# Substitutions in a nanobody modelled against a DUF190 protein

The starting design is a nanobody that sits against a helical face of a DUF190 domain-containing protein from Sciscionella. Every structure and binding outcome here is computed, not measured.

Target sequence: MDTGEPGTRASIHLHDDDRCHGKPLFSEIVHRAAGEGLTGATVLHGCEGYGTSGALHTERLVSSWERMPVEVVLIDRPDRIAAFLDRIGPLITGCPVVLSEVRILRGARPAE

Starting nanobody: EVQLVESGGGLVQAGGSLRLSCVASGITSDSFALAWYRQPPGNERDWVATIGILIILYADSVKGRFTVSRDNAKNTLYLQMNSLEPEDTATYYCWDVDDEIWGQGTLVTVSS

A model of the two together, with the target as the first chain:
């Protein structure tokens, strides 16, 4: 029976036009997380926000020149998250990363 | 092959302090994410702390009391335990996150 185990939720905040070797950075992060077998990774596209620059990023203004906010959410055991963030540190330099302590309940089928 | 050897355990009175060491062998030169776990008598192993290159994470139960550090020149991971409580009584294990290798453990007993 699973009553939950300690976990870490990492929220990486970036923009949809951030790139890694010609590919979207958010996509590269997800692919690397999948390659390391992290429990899960989700990309959330924001419709409005601002960061340390103070510039408003919004699709409500229908402006093609504005960078849209993106959040990549990773959830796994704390040690797996720490190791992963270390490895991708150079890719996310300057990206705010918010860490939250969570309990992970196991309700899904085991990995094959 | 990485091998981990813990030391520094012993008997200590509540409120006291103890420093555990974990000497790693077989590590080439790069830092890897290393963790401390503990197993209280009759219970499962619980995560305590993880130290990576850029990130250090602690379980809520030890925040403010325990400090993890490492000396890469000596390939040694440390756990400084202050303000010890009887609930901290456990066998403490060093864990190499990427290689999935446990040490043999060192017993810490905290008396009231």
């Amino acid at each position: 029976m699973d009553t939950g185990e300690p976990g870490t939720r990492a929220s990486i905040h970036l923009h949809d036009d951030d790139r890694c070797h010609g590919k979207p950075l958010f996509s590269e992060i997800v692919h690397r997380a999948a390659g390391e077998g992290l429990t899960g990774a989700t990309v959330l596209h924001g419709c409005e926000g601002y960061g340390t620059s103070g510039a408003l990023h919004t699709e409500r203004l229908v402006s093609s020149w504005e960078r849209m906010p993106v959040e990549v959410v990773l959830i796994d055991r704390p040690d797996r998250i720490a190791a992963f963030l270390d490895r991708i540190g150079p890719l996310i330099t300057g990206c705010p990363v918010v860490l939250s302590e969570v309990r992970i309940l196991r309700g899904a089928r085991p990995a094959e | 092959e990485v091998q981990l050897v813990e030391s520094g355990g012993g008997l200590v009175q509540a409120g006291g302090s103890l420093r555990l060491s974990c000497v790693a062998s077989g590590i080439t030169s790069d830092s890897f994410a290393l963790a401390w776990y503990r197993q209280p008598p009759g219970n499962e192993r619980d995560w305590v702390a993880t130290i990576g290159i850029l990130i250090i994470l602690y379980a809520d139960s030890v925040k403010g009391r325990f400090t993890v550090s490492r000396d890469n020149a000596k390939n040694t991971l440390y756990l400084q335990m202050n303000s010890l409580e009887p609930e901290d009584t456990a066998t403490y294990y060093c864990w190499d996150v990427d290689d999935e290798i446990w040490g043999q453990g060192t017993l810490v007993t905290v008396s009231s």

Numbering is sequential along each chain, not by an antibody scheme. Target residues are labelled as such; all others belong to the nanobody.

CDR2 lies across target Pro78, Asp79, Leu85 and Asp86, while CDR3 reaches target Asp79 and Arg87. In the framework, Tyr37 hydrogen-bonds to target Asp79, Trp47 rests on target Pro78, and Lys63 forms a salt bridge with target Glu101, close to the like-charged Asp60. Each mutant is built from and compared with the reference, the best design so far.

## 1. p.Thr50Asp + p.Ile55Thr

In CDR2, Thr50 packs against target Asp79 and Ile55 against target Leu85. Predicted affinity falls sharply, and no reliable pose emerges. Repulsion between aspartates or lost hydrophobic packing could be responsible.

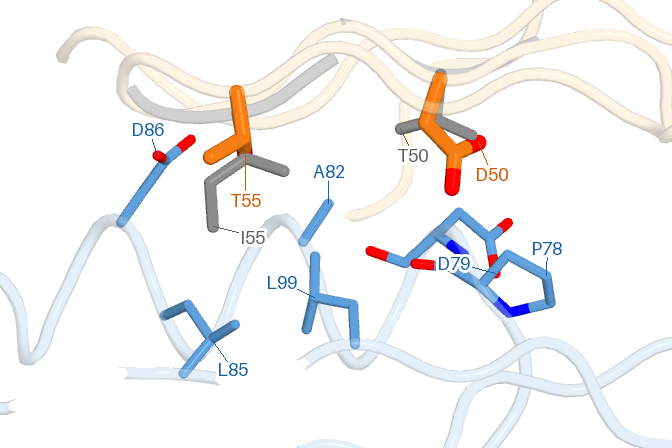
p.Thr50Asp + p.Ile55Thr overlaid on the reference pose near target Asp79 and Leu85, with old side chains gray, new ones orange and target residues blue. Only one of the repeated predictions is pictured each time, with dashes for its possible hydrogen bonds; only those that persist from model to model count as bonds in the text.

## 2. p.Gly52Tyr + p.Ile53Arg

Gly52 grazes target Asp86, which Ile53 holds through packing and a backbone hydrogen bond. The mutant underperforms badly in silico and cannot be placed with confidence. A ring replacing glycine may crowd the helix, though arginine could also contribute.

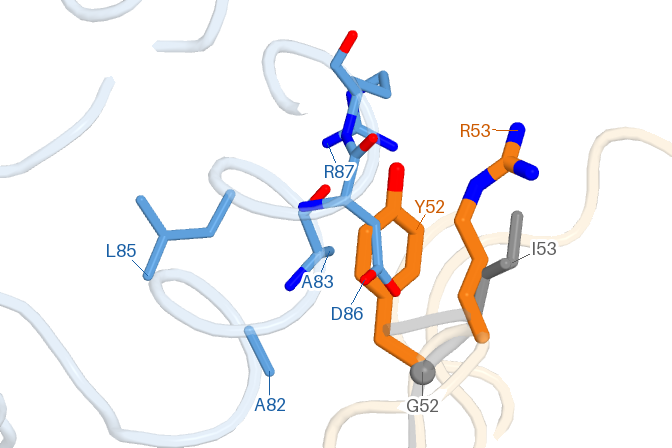
p.Gly52Tyr + p.Ile53Arg overlaid on the reference pose near target Asp86.

## 3. p.Leu54Asn + p.Val97Arg

Leu54 packs on target Asp86 and bonds to it through the backbone; Val97, in CDR3, touches target Asp79. Predicted affinity falls steeply, leaving no dependable pose. Both substitutions remove nonpolar surface, and their effects cannot be separated.

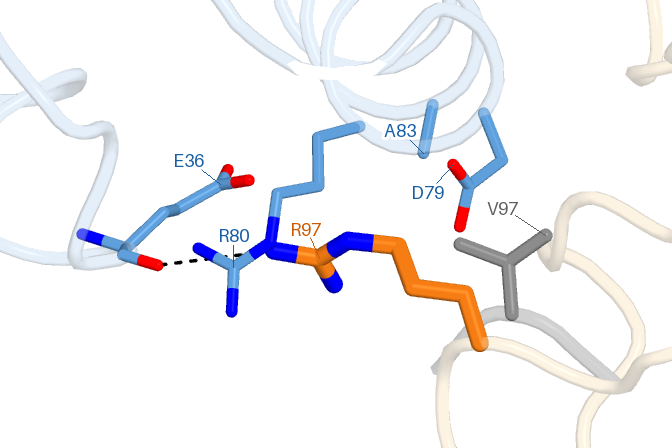
p.Val97Arg near target Asp79, Arg80 and Ala83.

## 4. p.Gly52Glu + p.Leu57His

Gly52 skims target Asp86, and Leu57 rests on target Pro78. This pair underperforms by a wide margin in silico, with no settled pose. Glutamate may bring unwanted bulk and charge, or histidine may suit the proline less well than leucine.

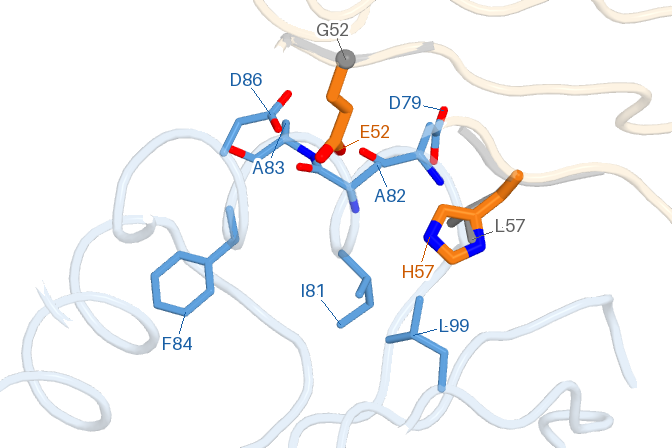
p.Gly52Glu + p.Leu57His overlaid on the reference pose near target Asp79, Ala82 and Asp86.

## 5. p.Thr50His + p.Ile53Lys

Thr50 contacts target Asp79, while Ile53 packs and bonds at target Asp86. Predicted affinity rises, and the mutant becomes the reference.

The pose shifts. His50 packs on target Ala82 and Ala83 and hydrogen-bonds to target Asp86, while Lys53 keeps only the backbone bond. Val97 moves to target Ala83, and Trp47 gains contact with target Asp79 as Trp95 loses its bond there. The histidine bond plausibly helps, but neither substitution is isolated here.

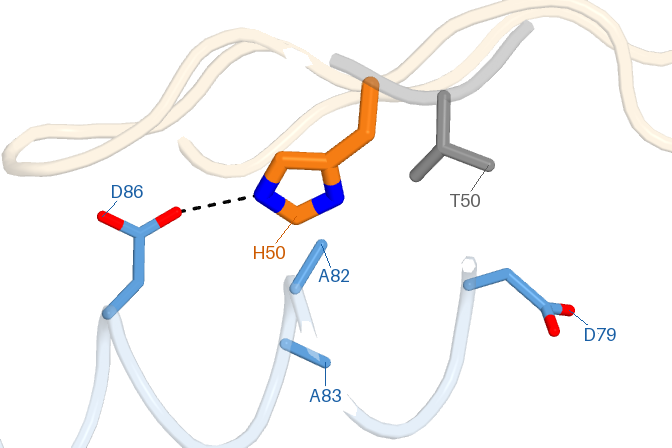
p.Thr50His near target Ala82, Ala83 and Asp86.

## 6. p.Asp98Tyr

In CDR3, Asp98 forms a salt bridge with target Arg87. The mutant outperforms the reference in silico and replaces it.

Tyr98 packs on target Arg87 and hydrogen-bonds to the backbone of target Asp86. Val97 gains packing and a backbone bond at target Arg87, and Ala33 of CDR1 reaches target Asp86. An aromatic ring against the arginine seems worth more than the ion pair.

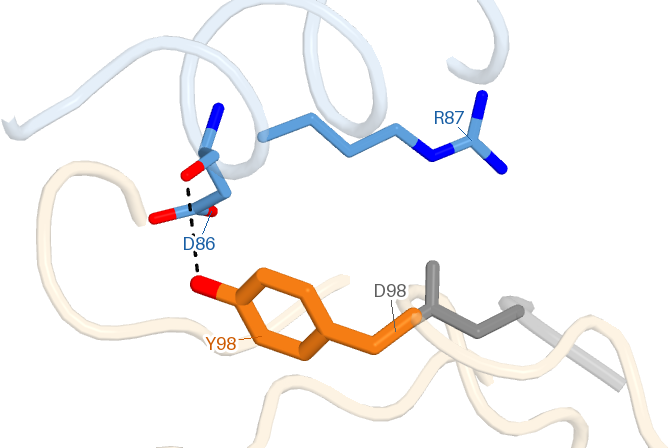
p.Asp98Tyr beside target Asp86 and Arg87.

## 7. p.Leu54Arg + p.Ile55Lys

Leu54 now touches target Asp86 and Ile92, and Ile55 touches target Ala82 and Leu99. A large fall in predicted affinity follows, with no credible pose. The largely hydrophobic patch probably accommodates charged side chains poorly.

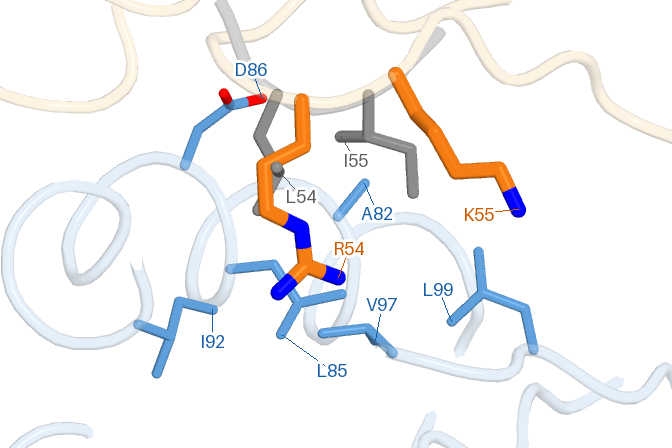
p.Leu54Arg + p.Ile55Lys overlaid on the reference pose near target Ile92 and Leu99.

## 8. p.Leu54Ile

Leu54 bonds to target Asp86 through its backbone and packs there and on target Ile92. Predicted affinity is essentially unchanged, so the reference stays. Ile54 retains the Asp86 contacts and trades target Ile92 for target Gly89, apparently an even exchange.

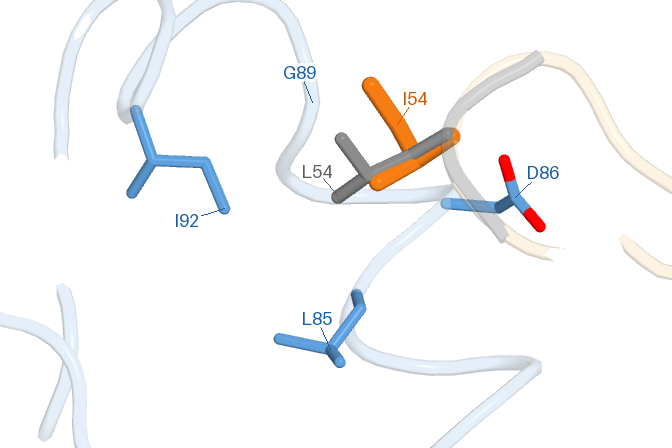
p.Leu54Ile among target Asp86, Gly89 and Ile92.

## 9. p.His50Ala

His50 covers target Ala82 and Ala83 and hydrogen-bonds to target Asp86. The mutant underperforms in silico. The pose shifts, Ala50 settles on target Asp79, and Val97 loses its backbone bond to target Arg87. Histidine therefore seems to hold the binder in register along the helix.

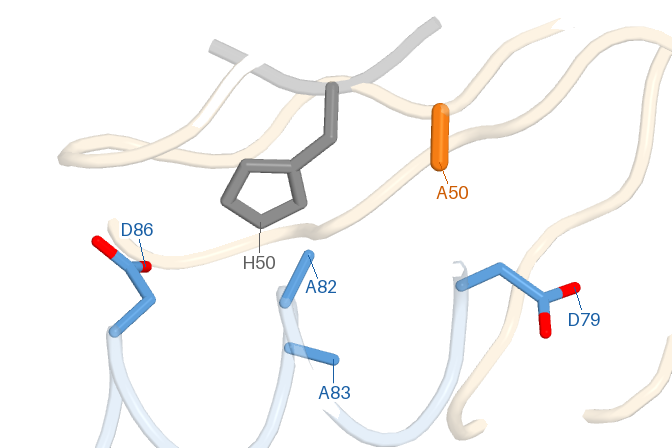
p.His50Ala near target Asp79, Ala82 and Asp86.

## 10. p.Gly52Lys + p.Lys53His

Gly52 lightly brushes target Asp86, to which Lys53 makes a backbone bond. Predicted affinity falls heavily, and the pose is unresolved. Lysine fares poorly despite complementing the aspartate's charge, suggesting limited room at position 52, though His53 may share the cost.

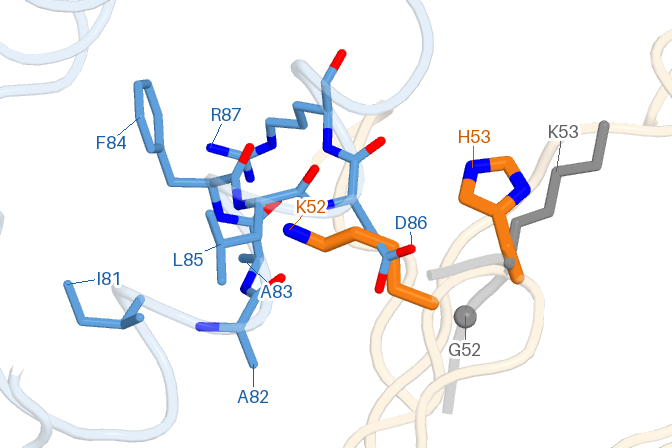
p.Gly52Lys + p.Lys53His overlaid on the reference pose near target Asp86.

## 11. p.Gly52Leu + p.Glu100Ser

Gly52 sits at the edge of target Asp86, and Glu100 of CDR3 forms a salt bridge with target Arg87. In silico, the mutant underperforms severely and finds no convincing pose. Removing the salt bridge may matter, but aromatic, acidic, basic and aliphatic replacements of Gly52 have now all accompanied large losses.

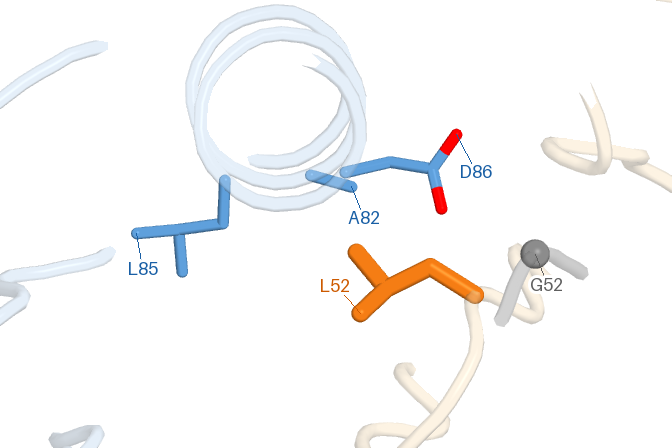
p.Gly52Leu near target Ala82, Leu85 and Asp86.

## 12. p.Val97Asp

Val97 packs on target Ala83 and Arg87, with a backbone bond to the latter. Predicted affinity falls. Asp97 keeps that bond and adds a salt bridge to target Arg87, but the packing disappears, as do the Glu100 salt bridge and Tyr98 hydrogen bond. The new ion pair appears to displace more useful contacts.

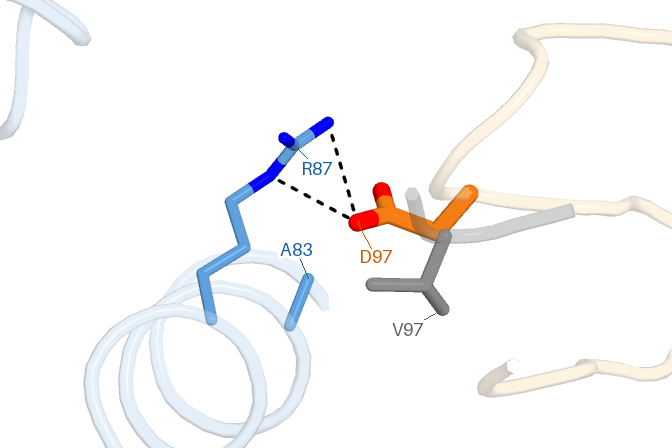
p.Val97Asp beside target Ala83 and Arg87.

## 13. p.Ile55Met

Ile55 lies against target Ala82 and Leu99. The mutant performs on a par with the reference in silico and is not retained. Met55 packs on target Ala82 and Leu85, suggesting that either hydrophobic side chain serves.

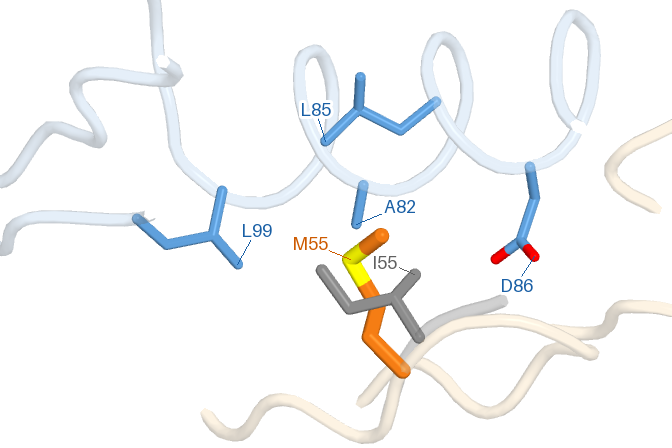
p.Ile55Met among target Ala82, Leu85 and Leu99.

## 14. p.Leu54Met

Leu54 contacts target Asp86 and Ile92. With methionine, predicted affinity rises, giving a new reference. Met54 preserves the backbone bond to target Asp86 and spreads across target Leu85, Asp86, Gly89 and Ile92. Its flexible, unbranched chain probably covers this patch better than leucine or isoleucine.

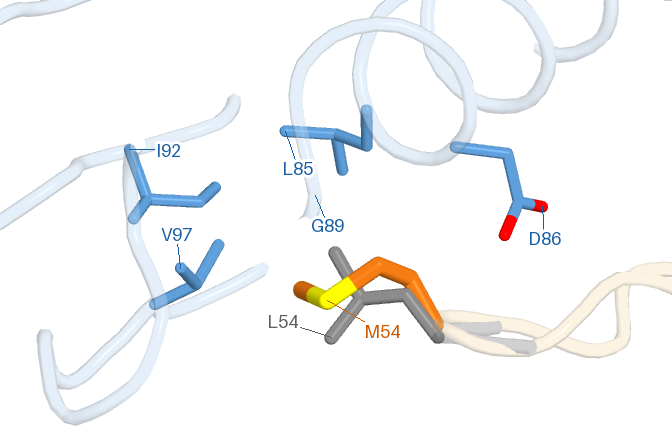
p.Leu54Met against target Leu85, Asp86, Gly89 and Ile92.

## 15. p.Phe32Tyr + p.His50Ala

Phe32, in CDR1, has no persistent target contact; His50 packs on target Ala82 and Asp86 and bonds to the latter. The mutant underperforms markedly in silico. Tyr32 makes no lasting contact either, while the pose shifts, Ala50 moves to target Asp79, and Met54 stops packing on target Leu85 and Asp86. Losing histidine is the likelier cause.

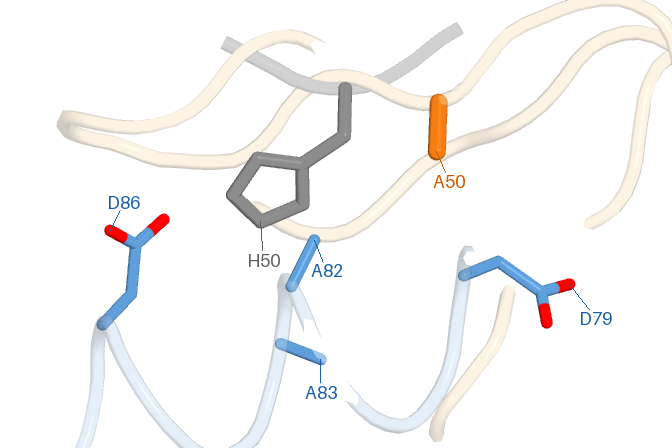
p.His50Ala with target Asp79, Ala82 and Asp86.

## 16. p.Tyr98Asp

Tyr98 packs on target Asp86 and Arg87 and bonds to the former's backbone. On reversion to aspartate, predicted affinity falls. The salt bridge to target Arg87 returns, but Val97 loses its backbone bond, and Ala33 and His50 stop packing on target Asp86. The ring seems to support neighbouring contacts too.

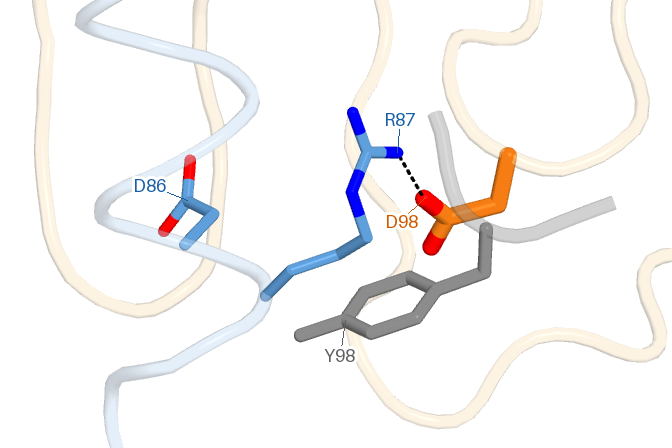
p.Tyr98Asp beside target Asp86 and Arg87.

## 17. p.Thr28Asp + p.Tyr98Asp

Thr28, in CDR1, has no stable target contact, whereas Tyr98 engages target Asp86 and Arg87. Predicted affinity falls far below that of the reference. Asp98 only grazes target Arg87, and Met54 leaves target Leu85. Asp28 makes no steady contact, so its part in the larger loss is unexplained.

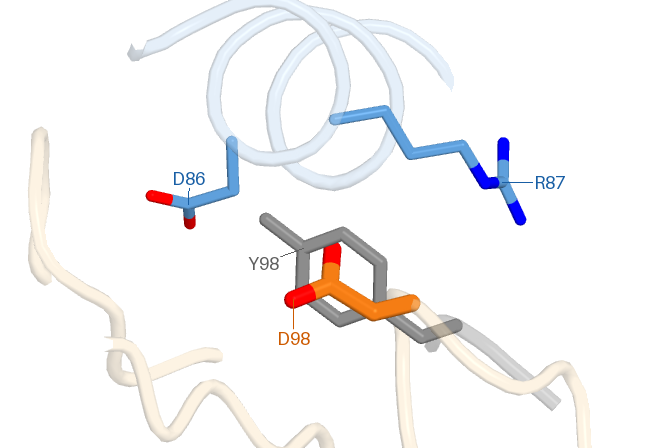
p.Tyr98Asp near target Asp86 and Arg87.

## 18. p.His50Ala

His50 rests on target Ala82 and Asp86, hydrogen-bonding to the aspartate. In the Met54 background, this mutant underperforms greatly in silico. Ala50 again moves to target Asp79 as the pose shifts, and Met54 loses target Leu85. Alanine alone thus suffices for a loss like that of mutant 15.

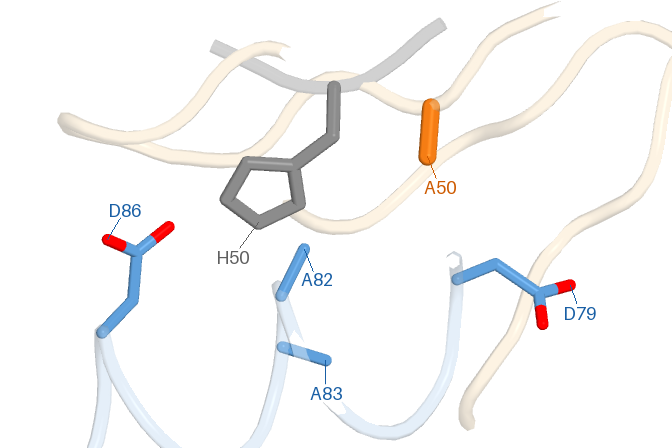
p.His50Ala alongside target Asp79, Ala82 and Asp86.

## 19. p.Ile55Gln + p.Tyr98Asp

Ile55 packs on target Ala82 and Leu99, and Tyr98 on target Asp86 and Arg87. The fall in predicted affinity is large. Both replacements make only glancing contact, and Met54 loses its backbone bond to target Asp86. Polar glutamine may compound the cost of removing tyrosine.

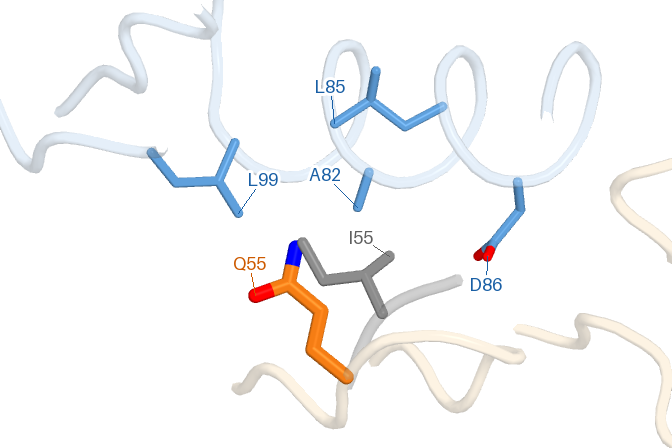
p.Ile55Gln near target Ala82 and Leu99.

## The resulting design

The best design is mutant 14, carrying p.Thr50His + p.Ile53Lys + p.Leu54Met + p.Asp98Tyr. It far outperforms the starting nanobody in silico, although its modelled interface is only moderately confident.

Final nanobody: EVQLVESGGGLVQAGGSLRLSCVASGITSDSFALAWYRQPPGNERDWVAHIGKMIILYADSVKGRFTVSRDNAKNTLYLQMNSLEPEDTATYYCWDVYDEIWGQGTLVTVSS

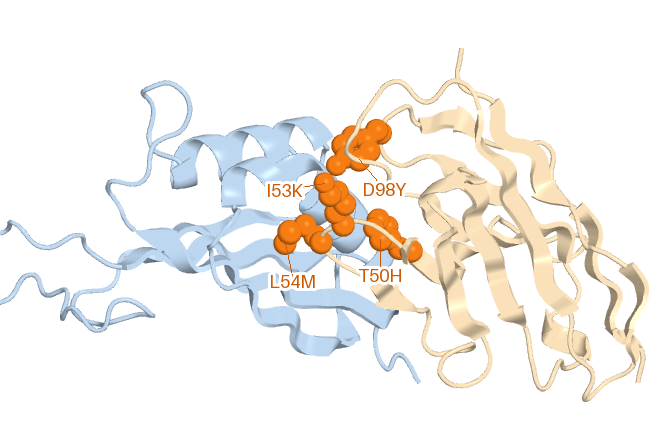
The final complex, with the target pale blue, the binder pale orange and side chains that differ from the start as orange spheres.

## What the target favors

The predictions favor an interface centred on target Asp86 and Arg87. At Asp86, they favor histidine at binder position 50, with backbone bonds from positions 53 and 54; the benefit of lysine at 53 is never isolated. At Arg87, they favor packing by Val97 and Tyr98, with Glu100 supplying the salt bridge. Hydrophobic side chains suit the adjoining patch: methionine at 54 for target Leu85, Gly89 and Ile92, and isoleucine or methionine at 55. Tyr37, Trp47, Leu57 and Lys63 provide flanking contacts.

The predictions disfavor alanine at 50 and aspartate at 97 or 98, even when aspartate makes a salt bridge. They also argue against replacing Gly52 or placing polar or charged residues at 54 and 55, though that evidence comes only from paired substitutions.